Mutating a minibinder against NrdH-redoxin

The target, NrdH-redoxin from Actinomycetes: MVAKTSHERGLRTVDSVTETNESPGARVLLLGRPGCHLCDDARAVVAAVCAELGVGWTERSIDGDPELQRRYGEQIPVTFVDGAQHDFWRVDADRLRRALTGAL

The starting binder, 92 residues long: SSAEELKRRLIEAVRKMERGELEAAEIFLAALRGLAKEEEGEKVLREVAEELKKEGLIEYAMPGAEVIAMNSRNEKRKKAAKKFLEFLKALQ

Co-folded model of the target and the binder:
């Protein structure tokens, strides 16, 4: 099954952290860092929900990237869905599920 | 008055976190930065932690305080976050 890689065509509504050249099939990006237990907790939720829904996801570290550290270091873990920031510090499974299925 | 407003804003931010409202991060960071500059900032942070305990909201403030204490590049905000985290943990 083709994972959705499109950010809204012709319009970029999020910053460069979600550029398509990294994971064209992933709809969810988890931005975090090693040694961060909150990031571990968020990963577990993202992995579980994405597995449930058959949705691709990927993870990226802010370590080694001064721009990401400056922009997101106080908010990690940050989750993005389809290129738009979805959540910070924590991930709520129900909210993520709703974002991925279009439910309110 | 300034400190009292910042206290109210910080508590409001945590209530918004419980409700999943995305603007909570901006309010939390701004309130914490403001309290870091206040003479009575540590006293106010303790009072906030006590109020959050009464409302059953400690768990919602912990993640943000912890991340800022570990990762903030603003030294005053980082120090304030470390103190806030201490107060939250003591009441947990």
């Amino acid at each position: 099954m083709v994972a959705k890689t499109s950010h809204e065509r012709g319009l970029r509504t999020v910053d460069s952290v979600t550029e398509t050249n990294e994971s064209p099939g992933a709809r969810v990006l988890l931005l975090g860092r090693p040694g961060c237990h909150l990031c571990d907790d968020a990963r577990a939720v993202v992995a579980a929900v994405c597995a449930e829904l058959g949705v691709g996801w990927t993870e990226r570290s802010i370590d080694g990237d001064p721009e990401l550290q400056r922009r997101y270091g106080e908010q990690i873990p940050v989750t993005f869905v389809d290129g738009a920031q979805h959540d910070f510090w924590r991930v709520d499974a129900d909210r993520l599920r709703r974002a991925l299925t279009g439910a309110l | 008055s300034s400190a009292e407003e910042l206290k109210r804003r910080l508590i409001e931010a945590v209530r918004k976190m419980e409700r999943g409202e995305l603007e909570a991060a901006e309010i939390f960071l701004a309130a914490l930065r403001g309290l870091a500059k206040e003479e009575e900032g540590e006293k106010v942070l303790r009072e906030v932690a006590e109020e959050l305990k009464k409302e059953g909201l400690i768990e919602y403030a912990m993640p943000g305080a912890e991340v800022i204490a570990m990762n903030s590049r603003n030294e005053k905000r980082k120090k304030a976050a470390k103190k806030f985290l201490e107060f939250l943990k003591a009441l947990q």

The site includes an aromatic pair, target F88 and W89, and a loop bearing the acidic target E74, with target H37, L38, Q69 and R70 also in the area. The binder faces it mainly with helices 2 and 4 and the loop after helix 4. All structures and binding effects here come from computation, not experiment. Each candidate is compared with the template, the best design up to that point.

Binder E66, in helix 4, hydrogen-bonds to target H37 and rests against it. What does E66Y do?

Result: The mutation is predicted to be tolerated, with no gain, so the template stands. The tyrosine leaves target H37 for target L38, and the new nonpolar contact may offset the lost bond.

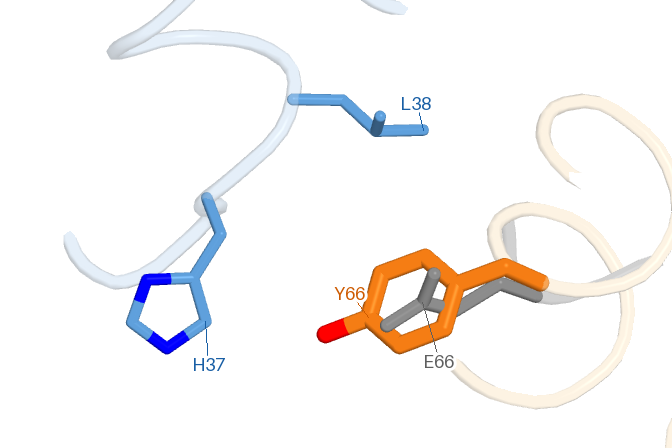
E66Y, with the old side chain in gray, the new one in orange, and target H37 and L38 in blue. The close-ups each come from a single predicted structure, whose polar contacts are dashed; the text counts only contacts that most of the models share.

Binder L29, in helix 2, lies against target E74. How does L29H fare?

Result: This candidate is set aside, as the change is predicted to be damaging. Histidine touches target E74 and W89, while binder R73 loses its hydrogen bond to target Q69. A polar ring may suit this partly aromatic surface less well than leucine.

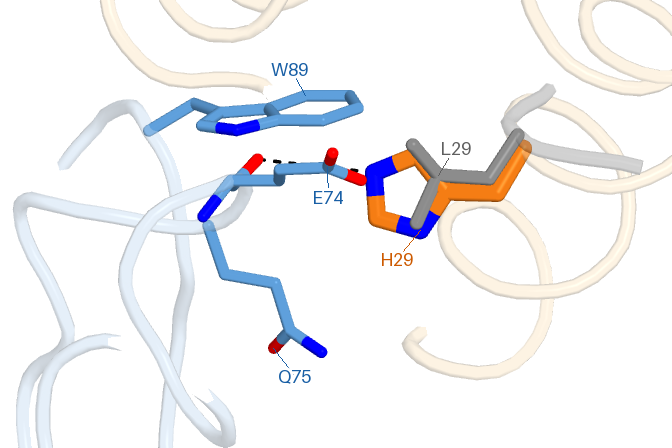
L29H beside target E74, Q75 and W89.

In helix 4, binder I68 only grazes target E74 and W89. What follows from I68Y?

Result: The predicted effect is damaging. Tyrosine merely brushes target E74. Binder L29 gains contact with target W89 and binder R33 forms a salt bridge to target E74, but binder S72 and R73 lose their hydrogen bonds to the target. The larger ring perhaps displaces their loop.

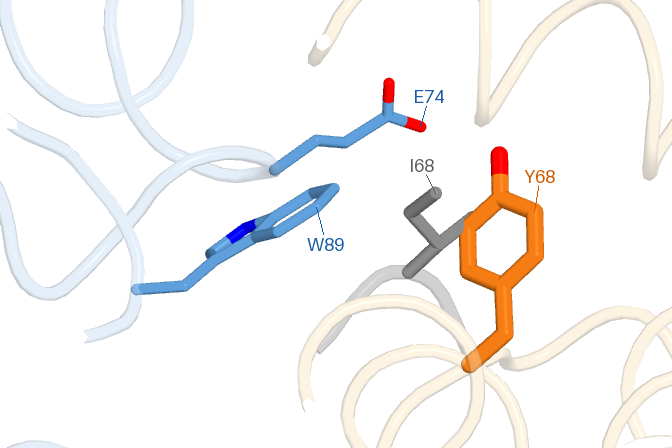
I68Y with target E74 and W89.

Binder I27, in helix 2, has no lasting contact with the target. What about I27E?

Result: Glutamate is predicted to be tolerated but is not adopted. It too stays clear of the target, which probably explains the indifference, although binder R33 and I68 both pick up contacts with target E74.

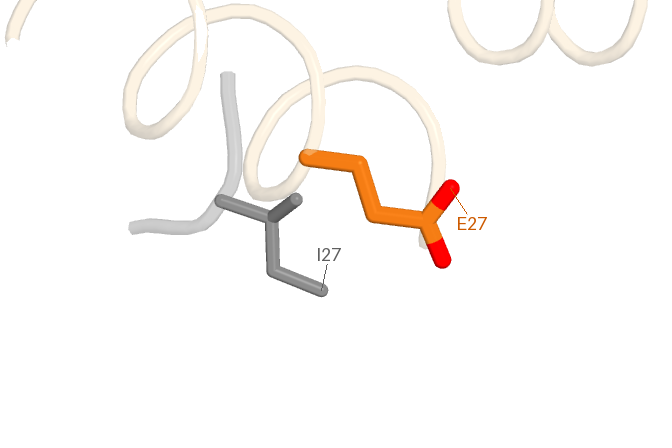
I27E, with no target residue near enough to draw.

Binder V67, in helix 4, nestles against target E74, I76 and W89. What happens with V67K?

Result: The mutation is predicted to be severely damaging, and the binder can no longer be placed reliably on the target. A long, charged side chain probably cannot fit this largely nonpolar spot, even with an acid nearby.

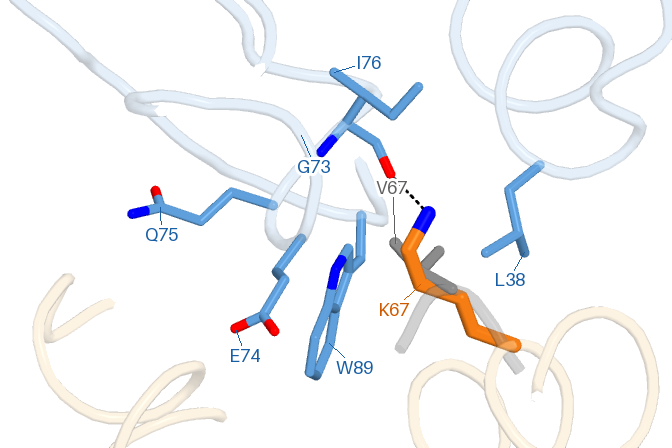
V67K among target residues including E74, I76 and W89.

From helix 5, binder R77 forms a salt bridge with target E74. How does R77F compare?

Result: The swap is predicted to be tolerated, and the template keeps arginine. Phenylalanine hardly reaches target E74, and binder S72 and P63 lose contacts. New ones may compensate: binder R33 bridges to target E74, while binder L29 and I68 gain packing.

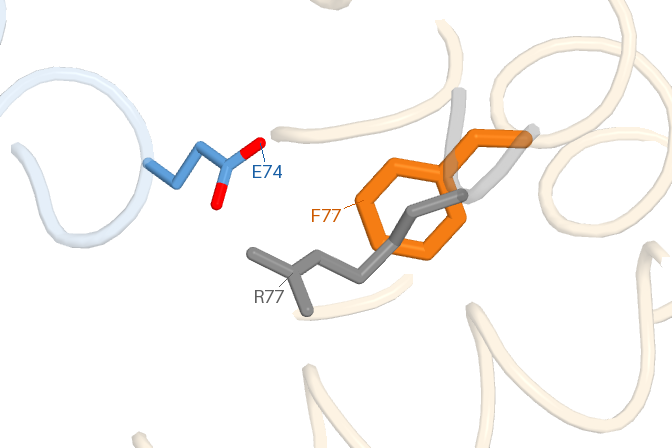
R77F next to target E74.

Binder M70, in helix 4, makes no consistent target contact. What is the effect of M70K?

Result: M70K is predicted to be advantageous and enters the template. The lysine finds no steady partner either, but hydrogen bonds appear from the binder E59 backbone to target R90 and from binder N71 to target R33. The benefit may therefore be indirect.

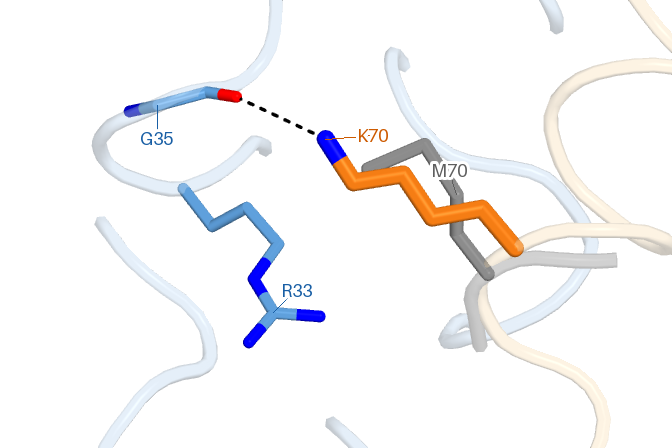
M70K with target R33 and G35.

Binder V67 still sits against target E74, I76 and W89. What does V67S do?

Result: Serine is predicted to be tolerated, though valine stays. It retains contact with target W89 and hydrogen-bonds to the backbone of target I76, while binder E66 and N71 gain packing. Set beside the lysine result, this suggests that a small polar group is acceptable here if it finds a partner.

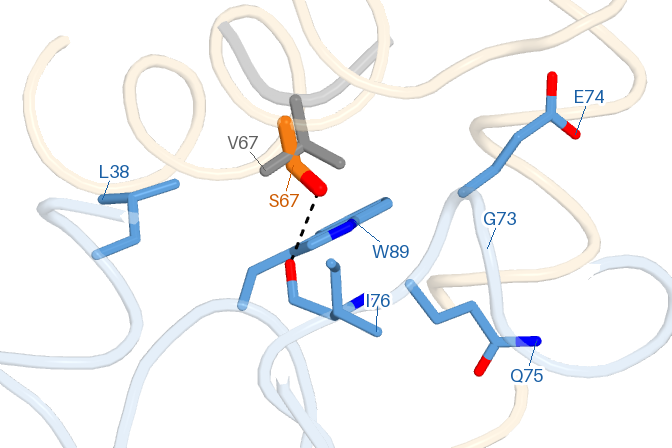
V67S among target residues including E74, I76 and W89.

Binder R73, in the loop after helix 4, hydrogen-bonds to target Q69. How does R73M fare?

Result: The change is predicted to be advantageous and is carried forward with M70K. Methionine lies along target Q69 and R70, although binder E59 loses its bond to target R90 and binder V67 parts from target I76. A neutral, flexible chain can plausibly pack beside target R70 without the repulsion an arginine would meet.

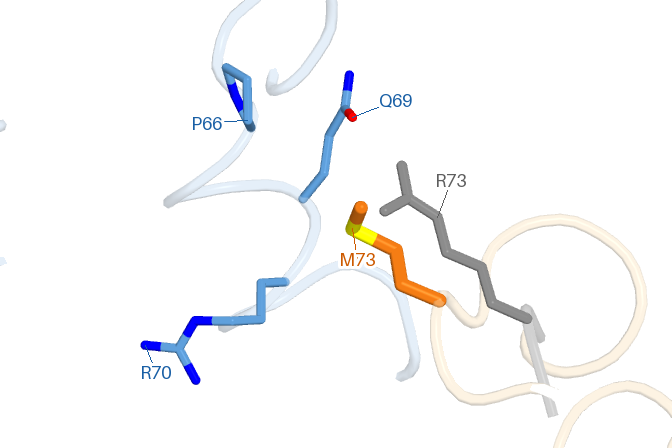
R73M beside target P66, Q69 and R70.

In this template, binder E66 keeps its hydrogen bond to target H37. What comes of E66Q?

Result: Conservative as it looks, the mutation is predicted to be damaging. Glutamine loses the bond and only skims target L38, so it seems to lack the compensating contact that tyrosine offers.

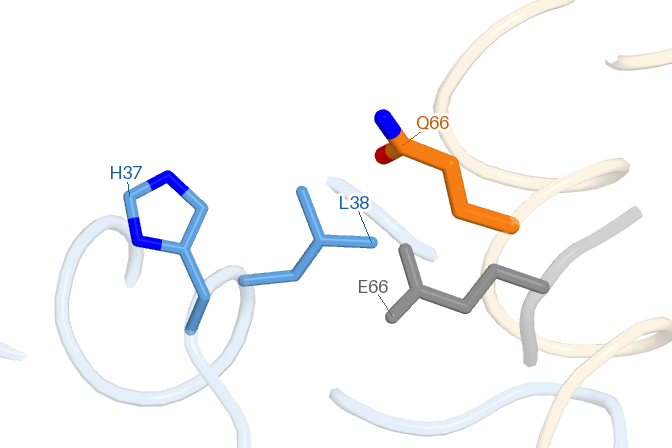
E66Q with target H37 and L38.

Binder R77 now both leans on target E74 and forms a salt bridge with it. What about R77K?

Result: Lysine is predicted to be damaging. It preserves both interactions, so the contacts do not explain the outcome, particularly as phenylalanine is tolerated in the starting design.

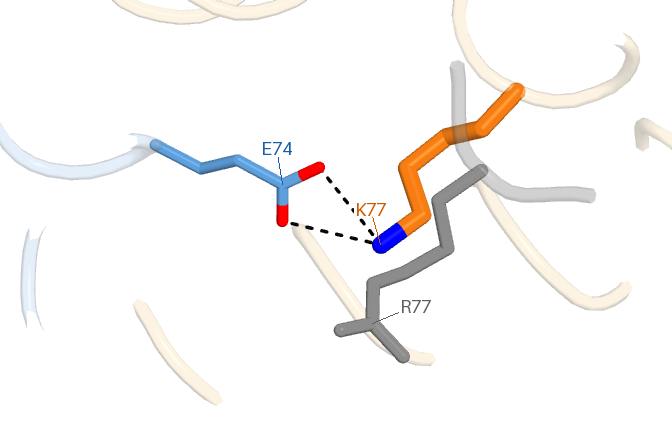
R77K next to target E74.

Binder M73 reaches from its loop to lie along target Q69 and R70. What happens with M73S?

Result: The template keeps methionine, since serine is predicted to be damaging. The serine has no lasting contact with the target and is probably too short to reach it. This suggests that methionine helps through its packing, beyond simply removing the arginine's charge.

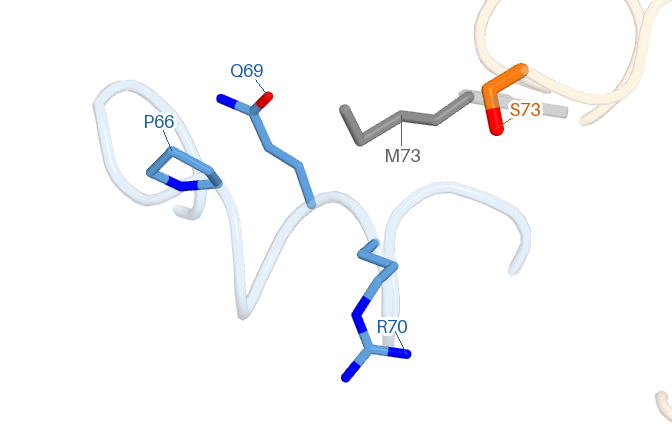
M73S beside target P66, Q69 and R70.

Binder N74, a loop residue, makes glancing contact with target E74. What does N74K do?

Result: The predicted effect is damaging. Lysine forms no lasting contact with the target, so the opposite charges yield no salt bridge. One possible cost is that asparagine supports the loop's shape better.

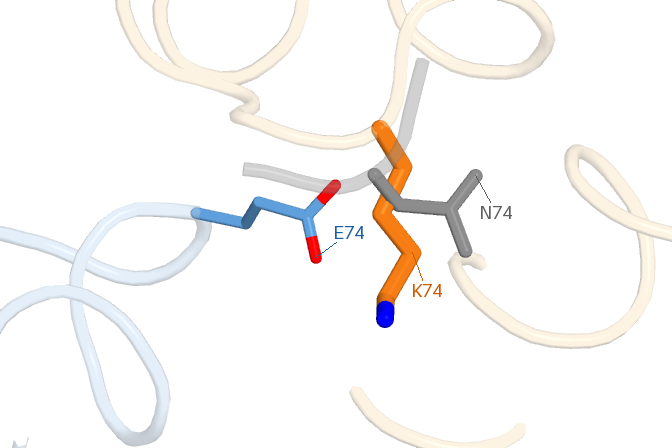
Binder mutation N74K with target E74.

Binder L29 now rests against target Q75, F88 and W89. How does L29H fare in this setting?

Result: This time it is predicted to be severely damaging, and no dependable bound arrangement emerges. With leucine now touching both aromatic residues, a polar replacement probably costs more than before.

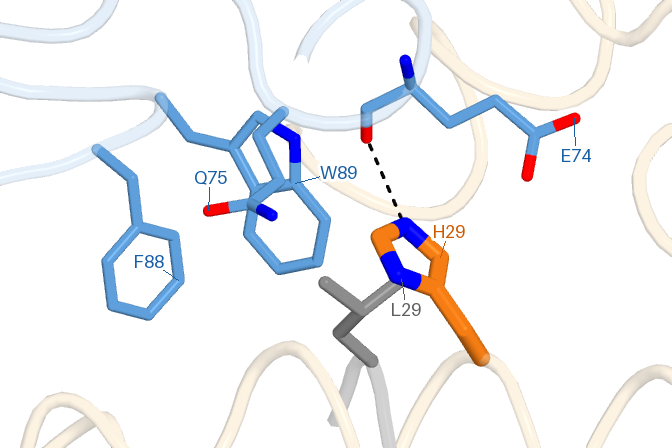
L29H beside target E74, Q75, F88 and W89.

Binder E26, in helix 2, leans against target F88. What follows from E26K?

Result: The charge reversal is predicted to be strongly advantageous and joins the template. Lysine rests on target F88 just as glutamate does, so the contacts do not account for the gain. A positive charge may better suit a stretch that includes the acidic target D87 and D92, though no salt bridge appears.

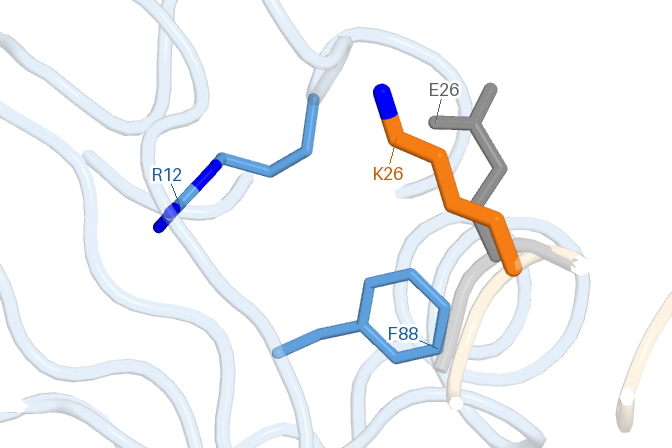
E26K with target R12 and F88.

Binder A25, also in helix 2, sits against target F88 and W89. How does A25W compare?

Result: Tryptophan is predicted to be damaging, and alanine stays. The new ring touches both aromatic residues and reaches target R90, but binder M17 loses contact with target W89. The added bulk may crowd a patch that is already closely fitted.

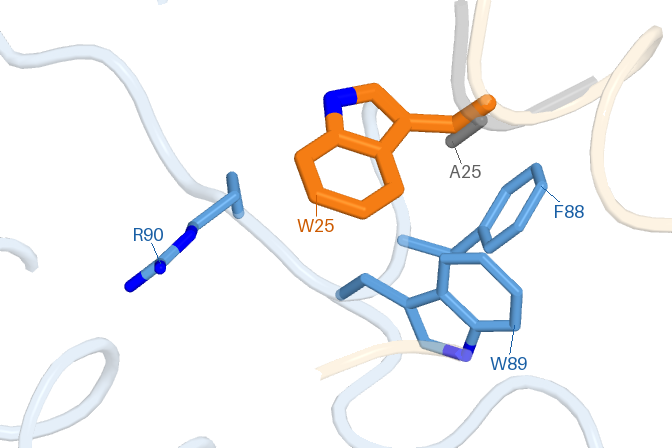
A25W with target F88, W89 and R90.

The best design overall is E26K+M70K+R73M. Together these mutations are predicted to be strongly advantageous over the starting binder, and the interface is modelled with confidence.

Its sequence: SSAEELKRRLIEAVRKMERGELEAAKIFLAALRGLAKEEEGEKVLREVAEELKKEGLIEYAMPGAEVIAKNSMNEKRKKAAKKFLEFLKALQ

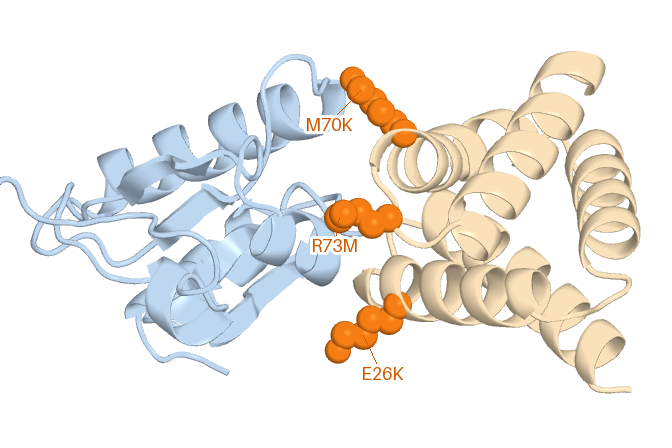
The whole final complex, with the target in pale blue, the binder in pale orange and the side chains of E26K+M70K+R73M as orange spheres.

Against this target, the predictions favor nonpolar cover for the aromatic pair. Binder M17, A25, F28, L29, V67 and I68 gather around target W89, with binder A25, K26 and L29 on target F88. Binder position 29 does better with leucine than histidine, and position 67 with a small side chain, valine or serine, than with lysine. Larger rings at binder positions 25 and 68 are best avoided.

Around that patch, the predictions favor lysine at binder positions 26 and 70, for reasons the contacts leave uncertain, and a long neutral side chain at binder position 73 to lie along target Q69 and R70. Target E74 is met by binder R33, S72 and R77, but placing lysine near it, at binder position 67, 74 or 77, is predicted to be damaging each time. Binder position 66 accepts glutamate or tyrosine but fares worse with glutamine, so even a conservative change needs checking.